# A nanobody against an RloB family protein from Sutterella wadsworthensis

The starting design was a nanobody that lay across a largely helical face of the target, an RloB family protein from Sutterella wadsworthensis. All structures and binding outcomes described here came from computation, and none was measured.

Target sequence: MSQIFLDKLFIPLFFIEEVFVASKKTDTLRMKRYGNRSMSGRFYKTRFFIVAEGSQTERDYLTILRCLFNIVITMPPADTHSAPNHLLKKAKDLYKYNEIGRSDEFWIILDKDDWEVSKINELQHWISSIGMMRRSGVVLSNPKFEYWLLLHFEEGYGVVTAKECDNRLKRWLKDYSKNLRQKDFTEDLIIAAIERSKNRAKHIKDLSSDDACTNMHELVEHIIAVSKTAPKKS

Starting nanobody: EVQLVESGGGLVQAGGSLRLSCAASGSDYWGTDMRWYRQAPGKQRELVASISFLGLKYYVDSVKGRFTISRDNAENTLYLQMNSLKPEDTAVYYCWDRDGSDVLEDYWGQGTQVTVSS

The two are predicted to dock like this:
């Protein structure tokens, strides 16, 4: 196993901000210690702490959002453990070992298909208990994250399986089996995905529904809103 | 801008019951994370109960078995049925809805006072 894979296991991409933050560890600690006074414009960026099941597609998309909206995203290392109890432990560790500030946000992202309701409820309970309210949440995508991607391009009716979702997404993304490209996800497309996702979410009844849906719009709306309240670049 | 209006509070003897209601003005959207919080004098606001995006219900340990959260999608109203009330349940109760009009800040109504006399 090469040095590159070990670095990828520690999420050099996900911790580009953490490597930057780690190499600037003293600056990060000073920012937290001096809060509002030291945060004169330059340090008012909200940090989005995101714990996800860790697919390359999820990481690519979040990187696109980071670049497009100029926001800070921090994620734990990618690994092969996706069970809710491992995801919860990763979330608790990330929360514990970072000094989460009053402007930061904390989110968990997972696909619906492999999880017992009781395990999903444990994640929701913890997120609700840490006192972050609107700045935290659980994103659940049914059947999977790629349904959120599909909503950028179409209304997404009639999707039931992950395979159907992939097949329809490929109609819109020629190179989908490769990395996602920033040019394929414009702000207008992201706004459309938000609207479509909200419209479908109005009709969620329970976890046993076969209809595809996601609440990813909750996180993405926050990312956009935060980008608009940051110090402006001309 | 969505505003949340809580009602149904009052003065009640220990062991009694109250039913709180929360109505959202300005929006008919009810499909995401909705919660009840409470705040006693001199204390921080704390979660009481929630309904998640997928309809899963959660209760803090101190109210389990006594309180029931529910919602009526036809009337866009969140409820909290409070039974076997105790003096320590005395607080101002607030509802919270993730789908408020401003995604950057939590908006709180005036709340509804619940006072449980011993």

Residues are numbered sequentially along each chain, without an antibody numbering scheme. CDR2 rested F53, L54 and L56 on a patch that included target I120, L140, L207 and C213. CDR3 ran along target R134, and its R98 formed a salt bridge with target E218. The nanobody's Y37, W96 and W108 surrounded target M133.

Each variant carried one or two substitutions in the nanobody and was compared with the baseline, the best design up to that point.

## CDR3 and CDR1 along target R134 and S128

With E105->K in CDR3, predicted affinity was much higher. E105 had made a backbone hydrogen bond to target R134, which the lysine only grazed. The nanobody's D97 and R98 also lost backbone bonds to that arginine, while L104 gained one. These contacts did not explain the gain, although a more positive loop may have suited the nearby target acids E218 and E221. The variant became the baseline.

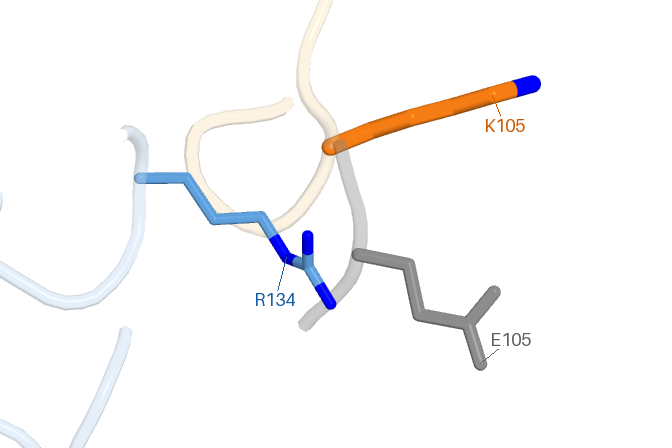
E105->K beside target R134, with the old side chain in gray, the new one in orange and target residues in blue. Throughout, dashed lines are the polar contacts of just the one model drawn; the text follows the consensus of the predictions, so the two can differ.

The variant Y29->F + V103->P was expected to be a weaker binder. Neither aromatic residue at CDR1 position 29 held a steady contact. In CDR3, proline kept the valine's contacts with target E221 and H222 and added a backbone bond to R134, but CDR2 lost packing on target Q124 and D206. Neither substitution could be blamed individually, and both were dropped.

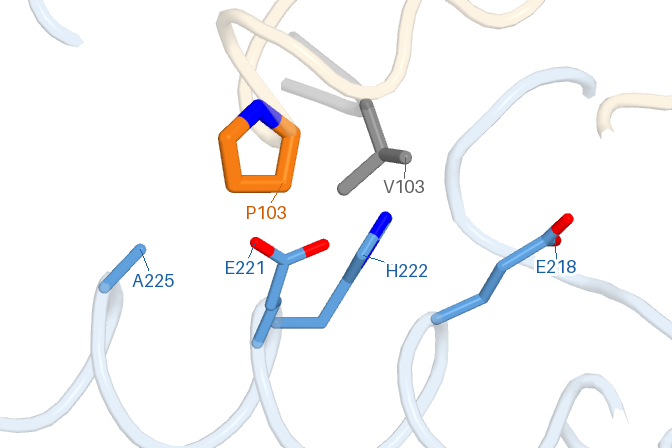
V103->P with target E218, E221, H222 and A225.

R35->A in CDR1 gave much lower predicted affinity. The arginine had packed on target S128, whereas alanine made no lasting contact. Packing by CDR2 on target C213 and D206 also disappeared, suggesting that the long side chain helped to seat the whole binding face. R35 was retained.

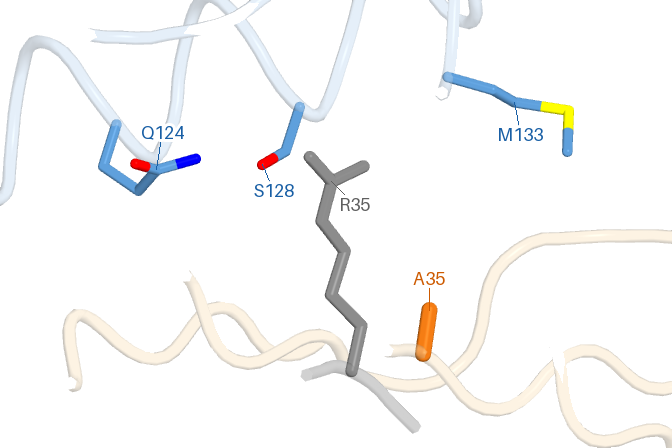
R35->A with target Q124, S128 and M133.

## CDR2 and its neighbours around target I120, Q124 and N215

After L56->Q in CDR2, the nanobody was expected to be a much weaker binder. Leucine had packed against target I120, N121 and L207, while glutamine merely brushed V117, I120 and N121. The nanobody's L54 also lost its backbone bond with target L207. A polar amide was probably a poor partner for this aliphatic patch, and leucine stayed.

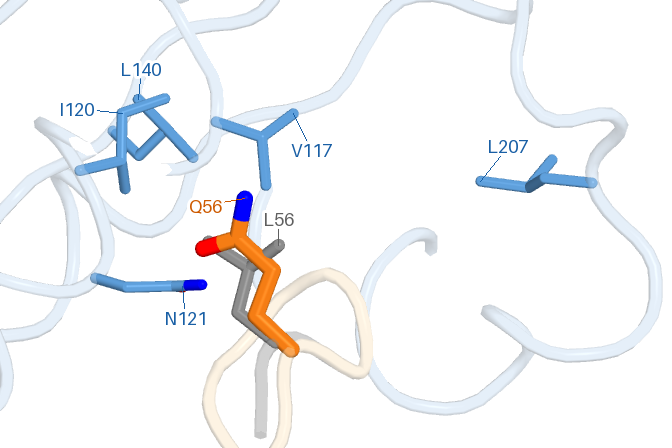
L56->Q with target V117, I120, N121, L140 and L207.

For D33->Q in CDR1, predicted affinity was lower. The aspartate had hydrogen-bonded to target Q124, but the longer, neutral glutamine made only glancing contact with Q124 and E218. Loss of that bond was a plausible cause, and the baseline stood.

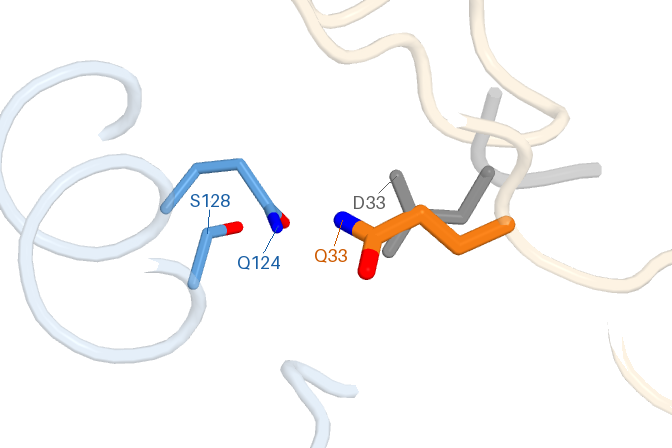
D33->Q with target Q124 and S128.

G55->R + L56->V, both in CDR2, produced what was expected to be a much weaker binder. Where glycine had scarcely met target K205 and D206, arginine bonded to the backbone of target I204. Valine kept the leucine's packing on target I120 and L207 but lost N121, and neighbouring CDR2 residues lost packing too. The shorter side chain may have filled its site less well, though its effect could not be separated from the arginine's. The pair was discarded.

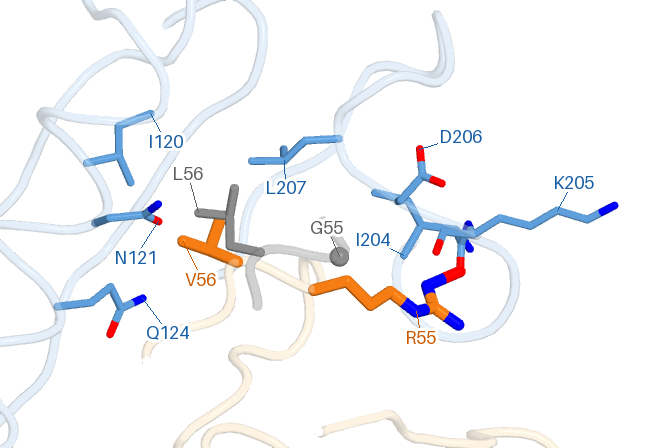
G55->R + L56->V with target I120, N121, Q124, I204, K205, D206 and L207.

With F53->T in CDR2, predicted affinity was higher. The phenylalanine had covered target A201, C213, T214 and N215. Threonine kept only N215 of these but added a hydrogen bond to target E218, and the nanobody's L54 took up packing on A201, T214 and N215 while giving up D206 and its backbone bond to L207. The small hydroxyl side chain apparently satisfied the acid and left room for the leucine. T53 was carried forward.

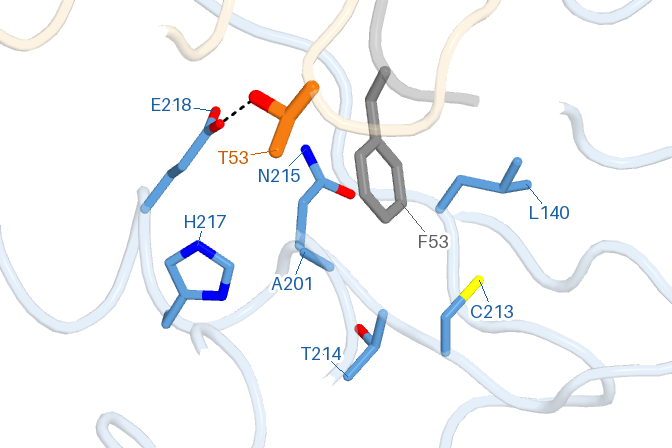
F53->T with target L140, A201, C213, T214, N215, H217 and E218.

T32->H + S50->T left predicted affinity essentially unchanged. In CDR1, histidine touched target E218 as lightly as threonine had. In CDR2, the extra methyl group at position 50 brought no firmer contact with target Q124 or S128. Neither substitution was adopted.

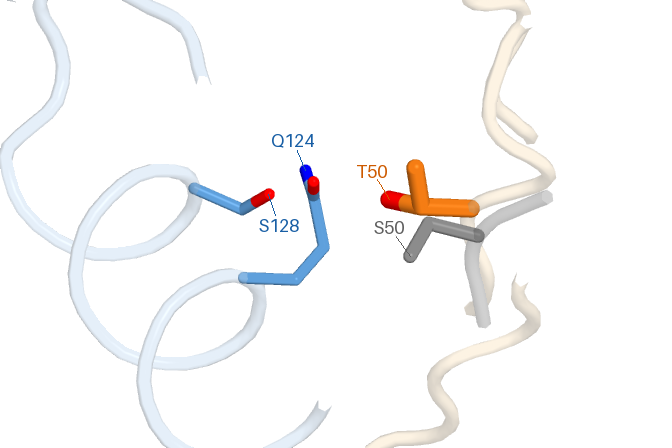
S50->T with target Q124 and S128.

The CDR2 variant S50->P + G55->F was expected to be a stronger binder. Proline packed on target S128, which serine had hardly reached. Phenylalanine lay against target I204, K205 and D206, where glycine had had no steady partner. The nanobody's D33 regained its bond to target Q124, although L54 lost A201 and L207, and T53 lost N215. The added nonpolar packing probably outweighed those losses, but the credit could not be divided. Both substitutions entered the baseline.

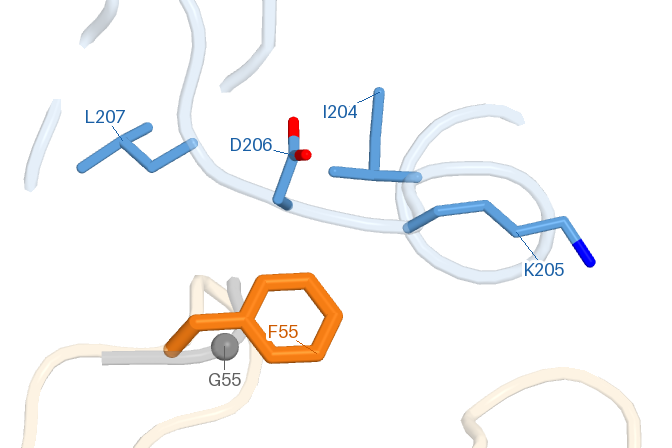
G55->F with target I204, K205, D206 and L207.

## The surfaces at target L140 and Q124

For L54->W + D106->Q, predicted affinity was much lower. In CDR2, leucine had packed on target L140, C213, T214 and N215. Tryptophan spread further, to target K112, N142, I204 and L207, and hydrogen-bonded to N215 and the L140 backbone. In CDR3, glutamine largely gave up the aspartate's packing on target R134, and the nanobody's D33 lost its bond to Q124. The bulky ring may have shifted the nanobody, or the acid may have been missed beside R134. Both substitutions were set aside.

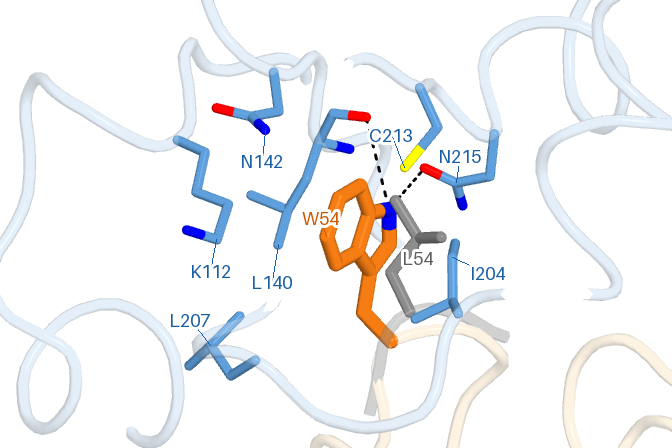
L54->W with target K112, L140, N142, I204, L207, C213 and N215.

L54->N, made alone, was expected to yield a much weaker binder. Asparagine bonded to the backbone of target L140 and still packed on C213 and N215, but lost the leucine's packing on L140 and T214. CDR1 also let go of target Q124 and S128. A hydrogen bond seemed a poor exchange for a fitted hydrophobic side chain, and L54 remained.

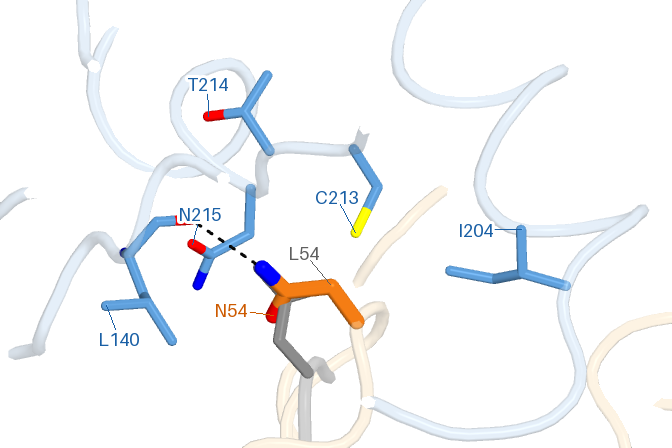
L54->N with target L140, I204, C213, T214 and N215.

With D33->N, predicted affinity was much lower. The substitution removed a like-charge approach to target E218, yet the hydrogen bond to target Q124 dwindled to a faint contact. The nanobody's N73 and V103 also lost backbone bonds to target K202 and R134, respectively. Together with the glutamine variant, this suggested that the carboxylate was worth more than any repulsion it incurred. D33 was kept.

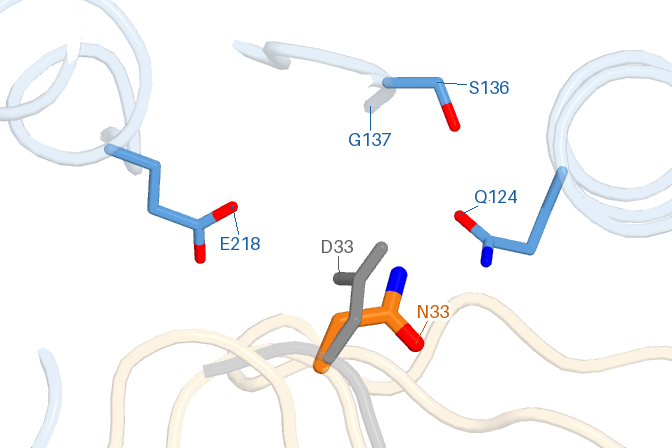
D33->N with target Q124, S136, G137 and E218.

## The helices bearing target E218 and H125

The CDR3 variant R98->Q + L104->N was expected to be a much weaker binder. Arginine had paired with target E218, bonded to the S136 backbone and packed on W107 and R134. Glutamine preserved only the R134 packing. At position 104, asparagine traded the leucine's packing on target A225 for a backbone bond to R134. The lost salt bridge was a likely contributor, though it was not tested alone, and the baseline held.

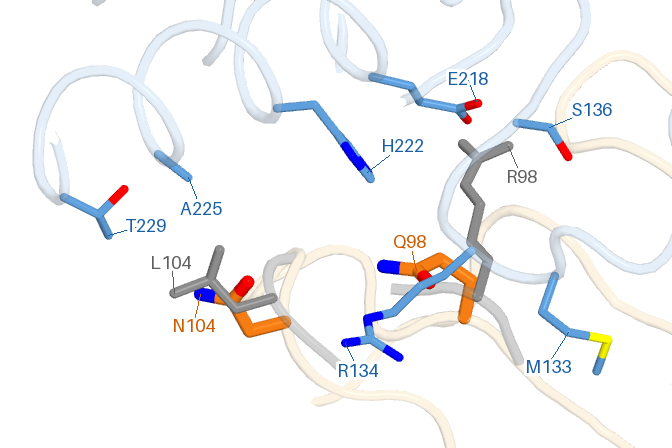
R98->Q + L104->N with target M133, R134, S136, E218, H222, A225 and T229.

Y58->W in CDR2 made no appreciable difference to predicted affinity. Tyrosine had packed on target H125. Tryptophan did so too, adding a hydrogen bond to it and packing on target N121 and E122. The extra contacts brought no evident benefit, perhaps because this polar surface rewarded burial little. Y58 stayed.

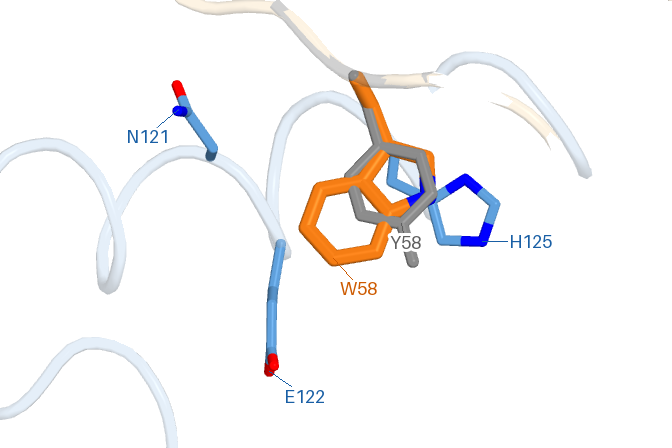
Y58->W with target N121, E122 and H125.

## The interface as a whole

The best design carried S50->P + F53->T + G55->F + E105->K. Its predicted affinity was much higher than that of the starting nanobody, and its interface was modelled with confidence.

Final nanobody: EVQLVESGGGLVQAGGSLRLSCAASGSDYWGTDMRWYRQAPGKQRELVAPISTLFLKYYVDSVKGRFTISRDNAENTLYLQMNSLKPEDTAVYYCWDRDGSDVLKDYWGQGTQVTVSS

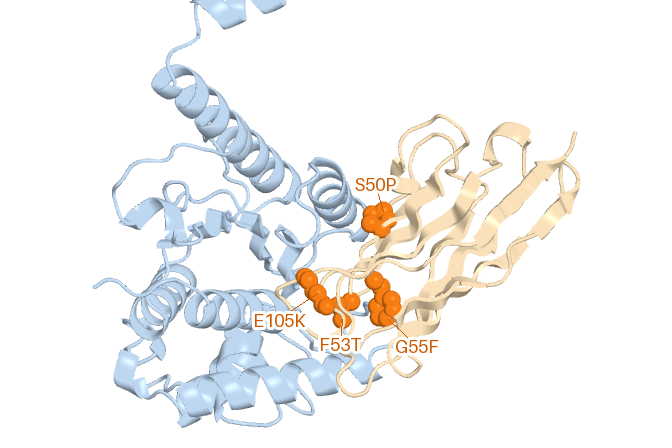
The final complex, with the target in pale blue, the nanobody in pale orange and the side chains that differ from the start as orange spheres.

The predictions favored a CDR2 with leucines at 54 and 56, facing target L140, C213 and I120, and a small hydroxyl side chain at 53 for target E218. Proline at 50 and phenylalanine at 55 were favored as a pair, covering target S128 and the I204 to D206 loop. Position 58 accepted either tyrosine or tryptophan against target H125.

In CDR1, they favored aspartate at 33 for target Q124 and arginine at 35 against S128. In CDR3, they preferred lysine to glutamate at 105, and supported keeping R98 and L104 together, facing target E218 and A225. The nanobody's aromatic residues around target M133 remained in contact but were never varied.

The substitutions to avoid, by these predictions, were polar amides at 54 or 56, neutral amides at 33, and truncation of R35. Additional contacts alone were no assurance of higher predicted affinity, especially when established ones were lost elsewhere.